Scientist: The surface this nanobody covers on its target, a DUF4440 domain-containing protein from Bacteroidota, is a patch of strands and adjoining loops, rich in small polar and basic side chains.

The target sequence is: MKRTFLFLMLCGCSLVMRAQTADEKAVAAAVETLRKAMVDADKAGLEKITADALSYGHSSGKVENKAAFVEAIVTGKSDFKSIELADQTITISENLALVRHKLTGETNNDGQPGTVNLGVLLVWQKQKGQWKLIGRQAFKL

The starting binder is: QLQLVESGGGLVQAGGSMRLSCAASRNIGIYEMGWHRQAPGKQRELVAKIDDGGADYADSVKGRFTISRDNTKNTVYLQMNSLKVEDTAVYYCAALDNHRDTQYWGQGTQVTVSS

Predicted complex (target, then binder):
Amino acid sequence: MKRTFLFLMLCGCSLVMRAQTADEKAVAAAVETLRKAMVDADKAGLEKITADALSYGHSSGKVENKAAFVEAIVTGKSDFKSIELADQTITISENLALVRHKLTGETNNDGQPGTVNLGVLLVWQKQKGQWKLIGRQAFKL
Amino acid sequence: QLQLVESGGGLVQAGGSMRLSCAASRNIGIYEMGWHRQAPGKQRELVAKIDDGGADYADSVKGRFTISRDNTKNTVYLQMNSLKVEDTAVYYCAALDNHRDTQYWGQGTQVTVSS
């Protein structure tokens, strides 16, 4: 009885530690899913990975909602040919995750080549077991 | 489509002056306009930028370079005075579209400062 009880407690602690690691891995995977969906202009992927309440901020201070963000990507008004992420940090706080990184890449907005070089804050919220992007703010470096 | 075309580059002796121009194919008033440069073997660096809030400069060029714009001609200028050999680079005109967080580039113009 005592050995079986201790085994269950050790498994419980391992599950808790694995769950914390699983959340960090899940958020990192969600960031990669977002990156790829933006590069691919994947409408269904963008709609799935973002929260309905998405607040998407640009370095100008302009803010787009989910529909405007998805439309800009899908129509090619914002067209990322590549996105490179550097110096990424992930902080989990209950059902929220704060991700910071440097974002660089090449663009082709409305068919015109350009570049991006930004600092980014992403705010993720776990909704029904899935991490959704609920906030993004870019800023000049 | 926004097109940026630099002109005015060339060879100049140290201590001399040169003015670069950047002609834009459409209204520049909605962009943060700038000049960047890239020396051989180095990364491209900001030199100067200008918007409705005024101009800003890299420390290495303050007091020697002046950025200006003429929105009626859709043109941005870089006046470069007291040129040094280390100012030798390809100079690029740039336009930042803050709504898309995207920078657009011209083709570049070579500036060579000889001693």
């Amino acid at each position: 009885m005592k050995r079986t009880f201790l085994f269950l407690m050790l498994c419980g602690c391992s599950l808790v530690m694995r769950a914390q690691t699983a959340d960090e891995k899940a958020v990192a995977a969600a960031v990669e899913t977002l990156r790829k969906a933006m590069v691919d202009a994947d409408k269904a992927g963008l709609e799935k990975i973002t929260a309905d309440a998405l607040s998407y901020g640009h370095s100008s201070g302009k803010v787009e909602n989910k529909a405007a963000f998805v439309e800009a990507i899908v129509t090619g008004k914002s067209d990322f040919k590549s996105i490179e992420l550097a110096d990424q940090t992930i902080t989990i706080s209950e059902n929220l995750a704060l991700v910071r990184h440097k974002l660089t890449g090449e663009t082709n907005n409305d068919g015109q080549p350009g570049t991006v070089n930004l600092g980014v804050l992403l705010v993720w919220q776990k909704q029904k077991g899935q991490w959704k992007l609920i906030g993004r703010q870019a800023f000049k470096l | 489509q926004l097109q940026l075309v630099e002109s005015g580059g060339g060879l100049v002796q140290a201590g001399g002056s040169m003015r670069l121009s950047c002609a834009a194919s459409r209204n520049i008033g909605i962009y943060e306009m700038g000049w960047h440069r890239q020396a051989p073997g180095k990364q491209r660096e900001l030199v100067a930028k200008i918007d409705d809030g005024g101009a800003d400069y890299a420390d290495s060029v303050k007091g020697r370079f002046t950025i200006s714009r003429d929105n009626t001609k859709n043109t941005v200028y870089l006046q470069m005075n007291s040129l040094k050999v280390e100012d030798t680079a390809v100079y690029y005109c740039a336009a930042l579209d803050n709504h898309r967080d995207t920078q657009y580039w011209g083709q570049g113009t070579q500036v060579t400062v000889s001693s």

What holds them together?

Colleague: All structures and binding effects here are computed predictions, with no experimental measurements. Numbering is sequential along each chain, without an antibody scheme. The binder's CDR3 loop makes most of the contacts: its Asp101 sits against target His58, Ser59, Leu118 and Arg136, and the following residues run alongside target Gly114 and Thr115.

Scientist: Binder Arg100 rests on target Lys77 and hydrogen-bonds to its backbone, while binder Gln103 pairs backbones with target Thr115. Is binding preserved in the p.Arg100Gln/p.Gln103Leu variant?

Colleague: No, predicted binding is reduced, so the starting design remains the parent, the one we build on. No reliable pose emerges. The shorter glutamine may not reach target Lys77, but either substitution could be responsible.

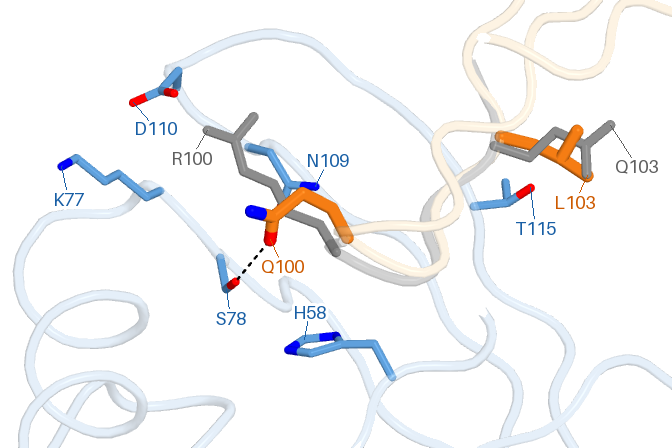
The p.Arg100Gln/p.Gln103Leu sites near target Lys77 and Thr115, with old side chains gray, new ones orange and target residues blue. Throughout, dashed lines are the polar contacts of just the one model drawn; the text counts only contacts that most of the models share.

Scientist: Binder Asn98 touches target Ser59 and Ser60, and binder Asp101 forms a salt bridge with target Arg136. True or false: p.Asn98Asp/p.Asp101Thr would boost affinity.

Colleague: False; predicted affinity drops sharply, and the parent stays. The variant cannot be placed with confidence. Threonine lacks aspartate's charge, and a carboxylate at binder position 98 apparently cannot compensate.

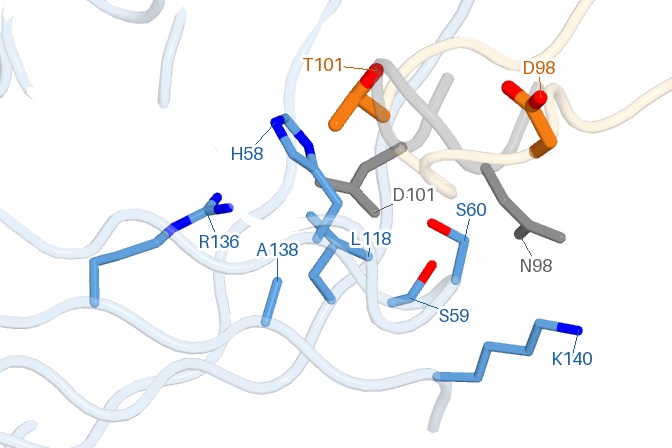
The p.Asn98Asp/p.Asp101Thr variant laid onto the parent's pose, near target His58, Ser59, Ser60 and Arg136.

Scientist: Binder Leu96 leans on target Lys140; binder Thr102 touches target Thr107 and Gly114 and hydrogen-bonds to Asn109. My claim is that p.Leu96Asp/p.Thr102Asn and the parent bind about equally. True or false?

Colleague: False; the variant is predicted to bind worse and is dropped. Its pose is uncertain. An aspartate near lysine looks attractive, but both substitutions add polar groups that may be costly to strip of water.

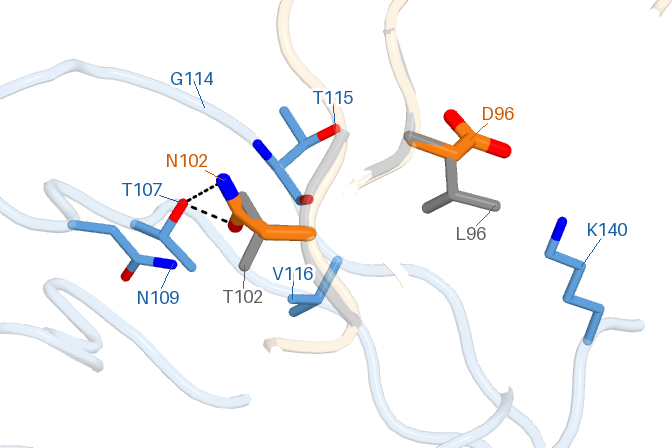
The p.Leu96Asp/p.Thr102Asn sites with target Thr107, Asn109 and Lys140.

Scientist: How would binding shift with p.Leu96Gly/p.Arg100Met, replacing the side chains on target Lys140 and Lys77?

Colleague: It is predicted to hold level, so the parent stays. Binder Gly96 makes no consistent contact, and Met100 lies against target Ser78. Neither old side chain seems essential, though opposing effects could cancel.

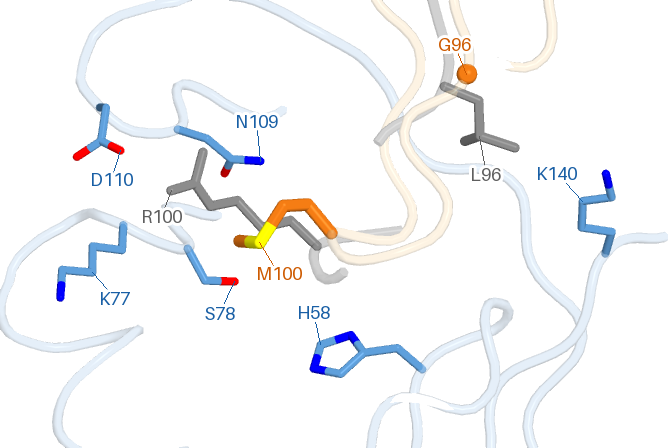
The p.Leu96Gly/p.Arg100Met sites with target Lys77, Ser78 and Lys140.

Scientist: Binder His99 touches target Lys62 and bonds through its backbone to target His58; binder Gln103 pairs with target Thr115. Is binding preserved in p.His99Asn/p.Gln103Tyr?

Colleague: Preserved and improved, by prediction, and this becomes the parent. Binder Asn99 keeps those contacts and adds a hydrogen bond to target Ser60, while binder Tyr103 retains the backbone pairing. A compact amide plausibly suits the serine loop, although the tyrosine may contribute too.

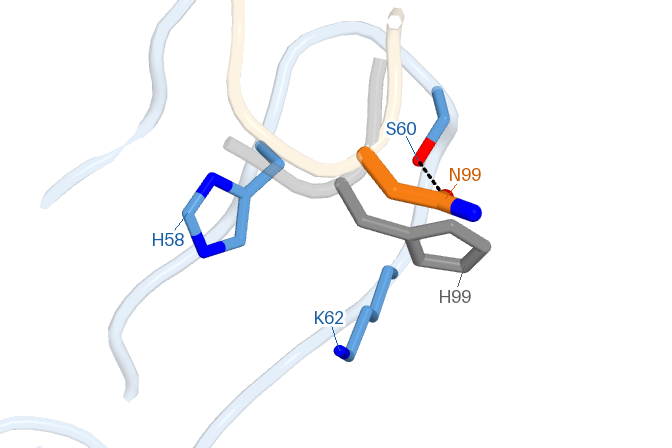
The p.His99Asn site with target His58, Ser60 and Lys62.

Scientist: In this parent, Asn98 bonds through its backbone to target Ser59 and Ser60, and binder Arg100 contacts target Lys77 and forms a salt bridge with Asp110. True or false: p.Asn98Pro/p.Arg100Tyr would boost affinity.

Colleague: True, computed affinity goes up, and both are carried forward. Binder Pro98 has a backbone bond to target Ser60, and binder Tyr100 covers target Lys77 and Ser78. Binder Asp101 settles against target Ser59 but loses its salt bridge, and binder Asn99 loses target Ser60 and Lys62. Aromatic packing or a stiffer loop may outweigh those losses.

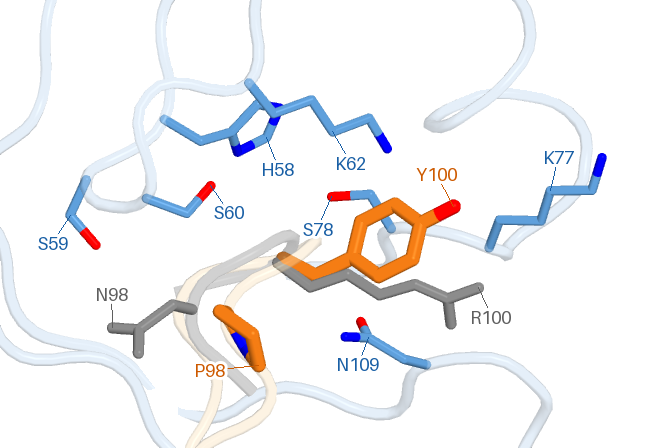
The p.Asn98Pro/p.Arg100Tyr sites with target Ser60, Lys77 and Ser78.

Scientist: With p.Tyr100Asp/p.Thr102Ser, we replace that ring and the threonine touching target Asn109 and Gly114. Is it true that variant and parent bind about equally?

Colleague: False; the variant is predicted to bind far worse and is set aside. Both new residues hydrogen-bond to target Asn109, and the serine also to target Thr107. These bonds probably cannot repay the lost packing.

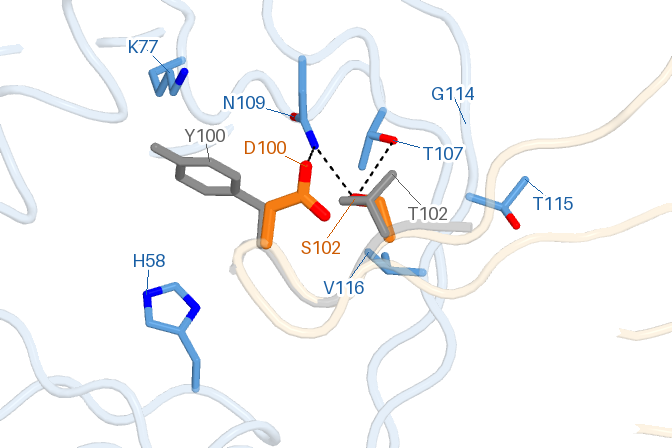
The p.Tyr100Asp/p.Thr102Ser sites with target Lys77, Thr107 and Asn109.

Scientist: Binder Asp101 hydrogen-bonds to target His58 and Ser59, and binder Tyr103 pairs with target Thr115. How would binding shift with p.Asp101Ser/p.Tyr103Gln?

Colleague: It is expected to weaken greatly, so we keep the parent. There is no dependable pose. Glutamine made the same backbone pairing earlier, which casts more suspicion on losing the aspartate.

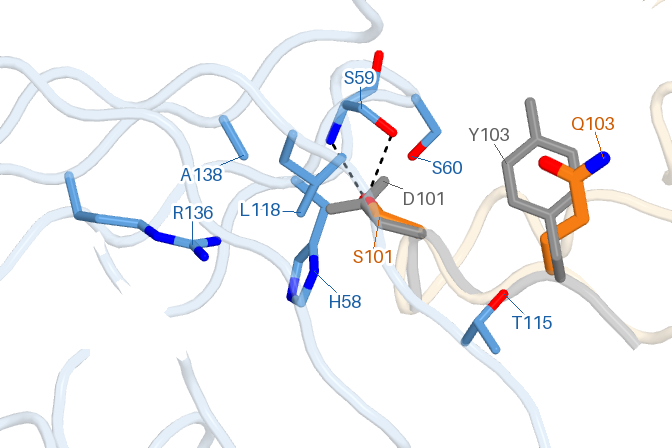
The p.Asp101Ser/p.Tyr103Gln sites with target His58, Ser59 and Thr115.

Scientist: Binder Glu32, in CDR1, forms a salt bridge with target Lys140. Binder Tyr104 hydrogen-bonds to target Asn109 and lies across Gln112, Pro113 and Gly114. Is binding preserved in p.Glu32Leu/p.Tyr104Arg?

Colleague: No, predicted binding is greatly reduced, and the parent stands. The new contacts are unclear, but removing an acid and adding a base may be unfavorable on this lysine-bearing surface, as may losing the ring.

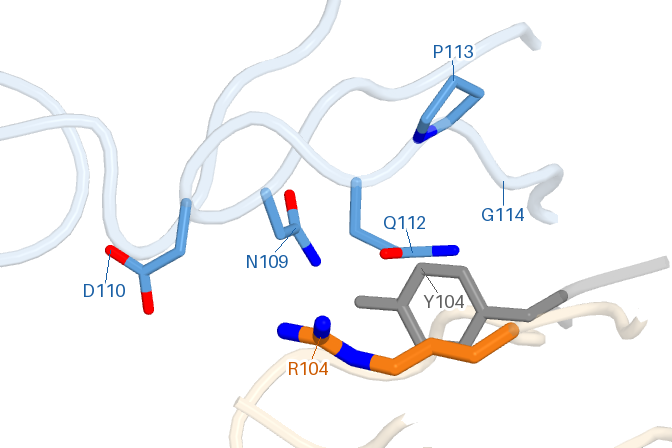
The p.Tyr104Arg site with target Asn109, Gln112 and Pro113.

Scientist: Back to binder Tyr100, on target Lys77 and Ser78, and binder Thr102, on target Asn109 and Gly114. True or false: p.Tyr100Asp/p.Thr102Asn would boost affinity.

Colleague: False; modelled affinity falls steeply, and neither is kept. No trustworthy pose results. Lost ring packing could explain both variants carrying binder Asp100, but both also lose the threonine.

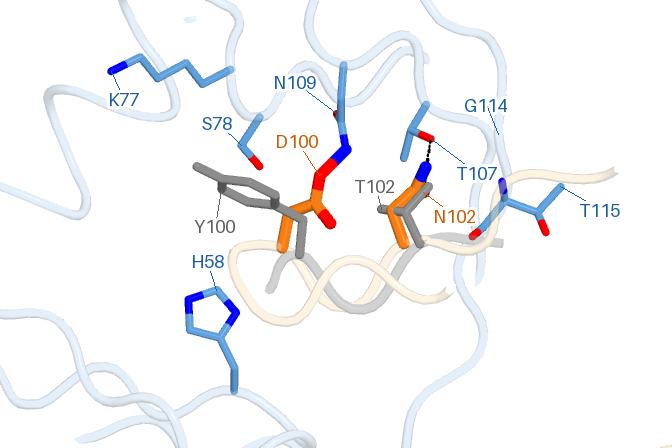
The p.Tyr100Asp/p.Thr102Asn sites with target Lys77, Ser78 and Asn109.

Scientist: Binder Pro98 bonds to target Ser60, and binder Tyr104 to target Asn109. I claim p.Pro98Tyr/p.Tyr104His binds about as well as the parent. True or false?

Colleague: False; it is predicted to bind far worse, leaving the parent unchanged. Its placement is unresolved. Tyrosine might crowd the target's serine loop, or histidine might fall short of target Asn109.

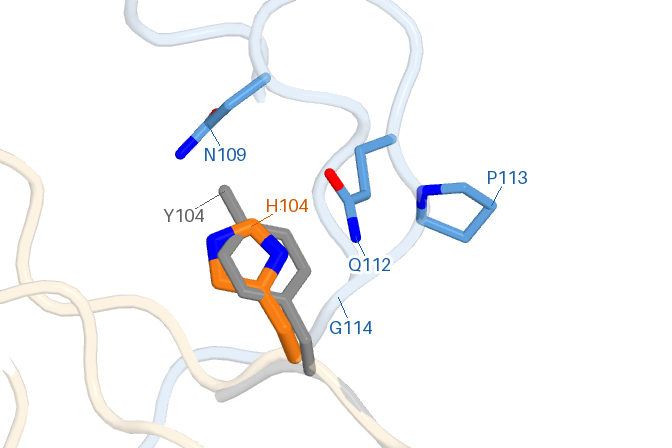
The p.Tyr104His site with target Asn109, Gln112 and Gly114.

Scientist: Binder Thr102 and Tyr104 both contact target Asn109 and Gly114. How would binding shift with p.Thr102Tyr/p.Tyr104Val?

Colleague: It would likely weaken a great deal, by prediction, so the parent stays. Without a credible pose, I can only infer that a ring is too bulky at the first position or valine too short at the second.

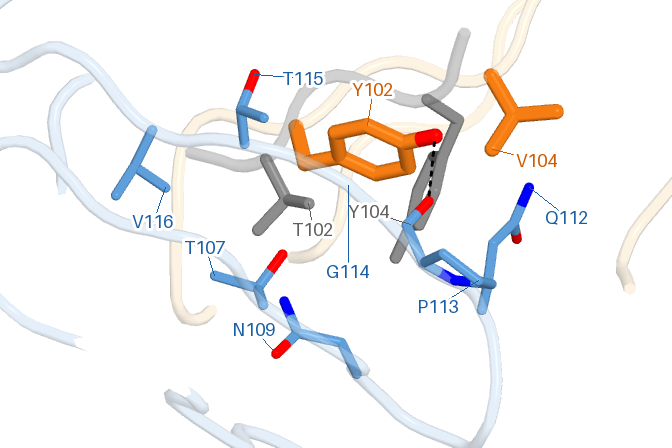
The p.Thr102Tyr/p.Tyr104Val sites with target Thr107, Asn109 and Gly114.

Scientist: Is binding preserved in p.Asp101Thr/p.Tyr103Ile, which changes the residue bonded to target His58 and Ser59 and the one paired with target Thr115?

Colleague: No, computed binding is much reduced, and the variant is discarded. Its contacts cannot be assigned. Every replacement of binder Asp101 so far fares badly, whatever accompanies it, suggesting that the carboxylate matters.

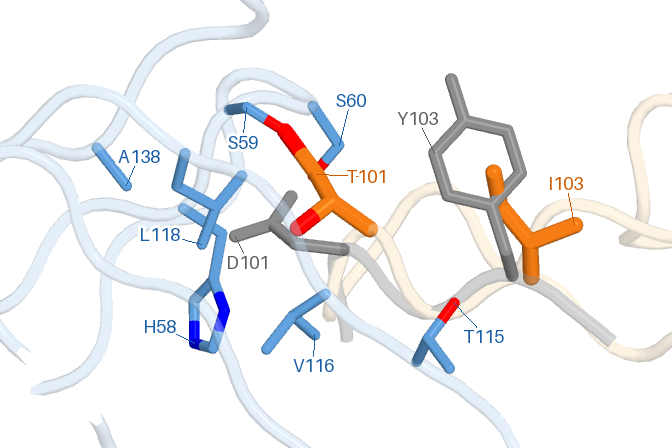
The p.Asp101Thr/p.Tyr103Ile sites with target His58, Ser59 and Thr115.

Scientist: Binder Leu96 still rests on target Lys140, and binder Pro98 bonds to target Ser60. True or false: p.Leu96Tyr/p.Pro98Gly would boost affinity.

Colleague: True, predicted affinity rises greatly, making this the parent. Binder Tyr96 stays on target Lys140 and adds a hydrogen bond to Ser59, while the binder's Gly98 backbone bonds to both target serines, 59 and 60. Binder Asn99 regains target Ser60 and Lys62, and binder Asp101 its salt bridge to target Arg136. Some packing goes: binder Asp101 on target Ser59, and binder Tyr104 on target Pro113. Glycine restores the backbone NH that proline lacks and tyrosine supplies a hydroxyl, so either may help seat the loop.

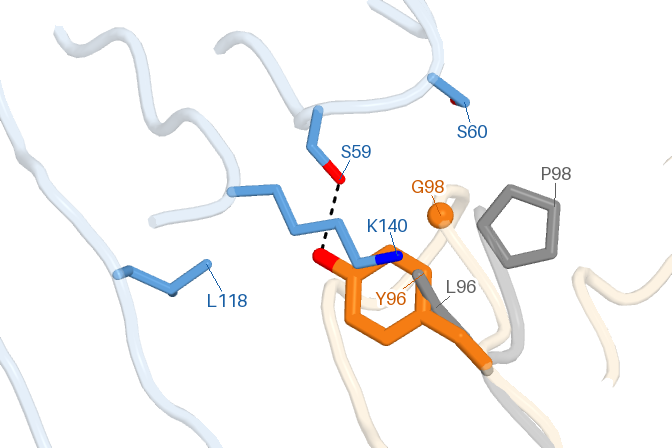
The p.Leu96Tyr/p.Pro98Gly sites with target Ser59, Ser60 and Lys140.

Scientist: Binder Gly98 and Asn99 now hold target His58, Ser59, Ser60 and Lys62. Suppose I say p.Gly98Ala/p.Asn99Asp and the parent bind about equally. True or false?

Colleague: True, about equally in the predictions, and the parent is retained. The hydrogen bonds persist, binder Ala98 adds packing on target Ser60, and binder Tyr104 regains target Pro113. These positions bond largely through backbone, which may explain the tolerance.

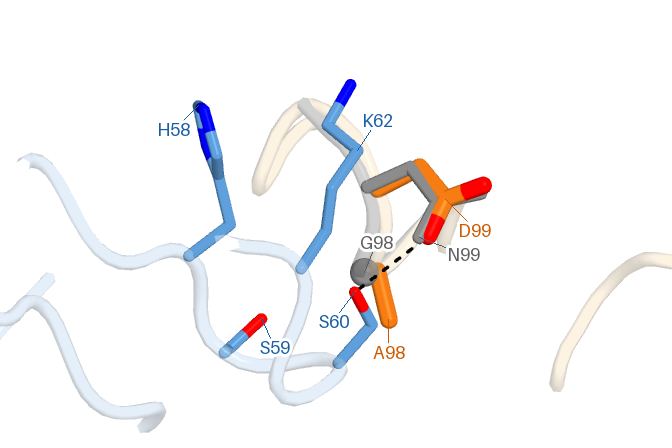
The p.Gly98Ala/p.Asn99Asp sites with target His58, Ser59, Ser60 and Lys62.

Scientist: Binder Thr102 and Tyr104 share target Asn109 and touch target Gly114 and Gln112, respectively. How would binding shift with p.Thr102Ser/p.Tyr104Arg?

Colleague: It is expected to weaken sharply, so neither is adopted. The serine keeps target Asn109 but loses Gly114; the arginine hydrogen-bonds to target Gln112 instead of Asn109. Binder Tyr100 gains a bond to target Lys62, apparently too little to offset the missing methyl and ring.

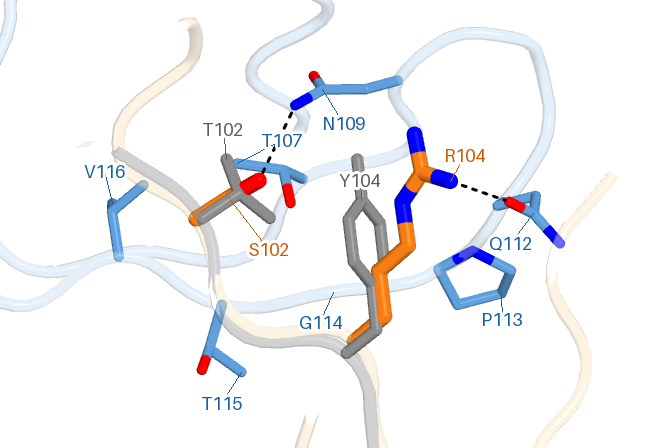
The p.Thr102Ser/p.Tyr104Arg sites with target Asn109, Gln112 and Gly114.

Scientist: Binder Asn99 bonds to target His58, Ser60 and Lys62, and binder Tyr104 to target Asn109. Is binding preserved in p.Asn99His/p.Tyr104Trp?

Colleague: No, predicted binding is far weaker, and the parent stays. Binder His99 adds packing on target Ser60 but loses its backbone bond to target Lys62, which now bonds to binder Tyr100. Binder Trp104 touches target Gln112 but misses Asn109. An aromatic ring alone may therefore be insufficient, though the histidine could share the blame.

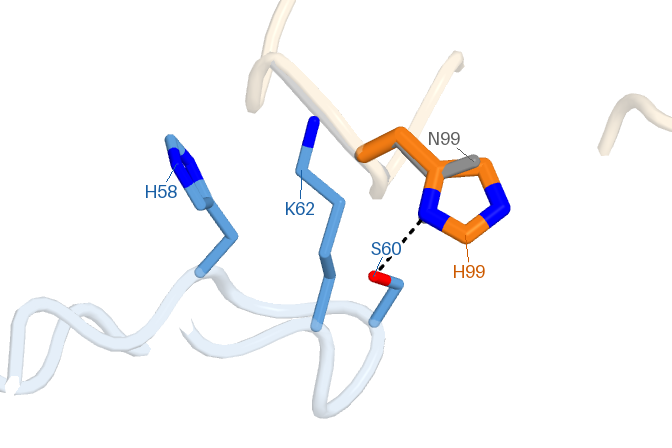
The p.Asn99His site with target His58, Ser60 and Lys62.

Scientist: Which design ranks highest overall?

Colleague: The one carrying p.Leu96Tyr/p.Asn98Gly/p.His99Asn/p.Arg100Tyr/p.Gln103Tyr relative to the start. It is predicted to bind far better than the starting design, with a confidently modelled interface.

Its sequence is: QLQLVESGGGLVQAGGSMRLSCAASRNIGIYEMGWHRQAPGKQRELVAKIDDGGADYADSVKGRFTISRDNTKNTVYLQMNSLKVEDTAVYYCAAYDGNYDTYYWGQGTQVTVSS

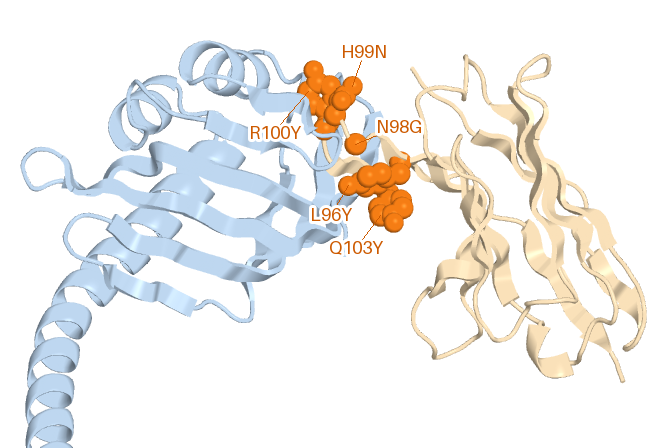
The whole final complex, with the target pale blue, the binder pale orange and side chains that differ from the start as orange spheres.

Scientist: What does this target want from a binder?

Colleague: Substitutions come in pairs here, so individual preferences are inferences. The predictions favor a binder core of Asp101, offering a carboxylate to target His58, Ser59 and Arg136, plus binder Thr102 and Tyr104, each combining packing with a hydrogen bond to target Asn109.

Along the target's serine loop, they favor tyrosine at binder position 96, glycine or alanine at 98, and asparagine or aspartate at 99. Binder Tyr100 suits target Lys77 and Ser78, while binder Tyr103 meets target Thr115 through its backbone. Keeping binder Glu32 opposite target Lys140 seems prudent. The predictions argue against aspartate at binder position 100 and, above all, against replacing binder Asp101, Thr102 or Tyr104, even with similar side chains such as serine for threonine or tryptophan for tyrosine.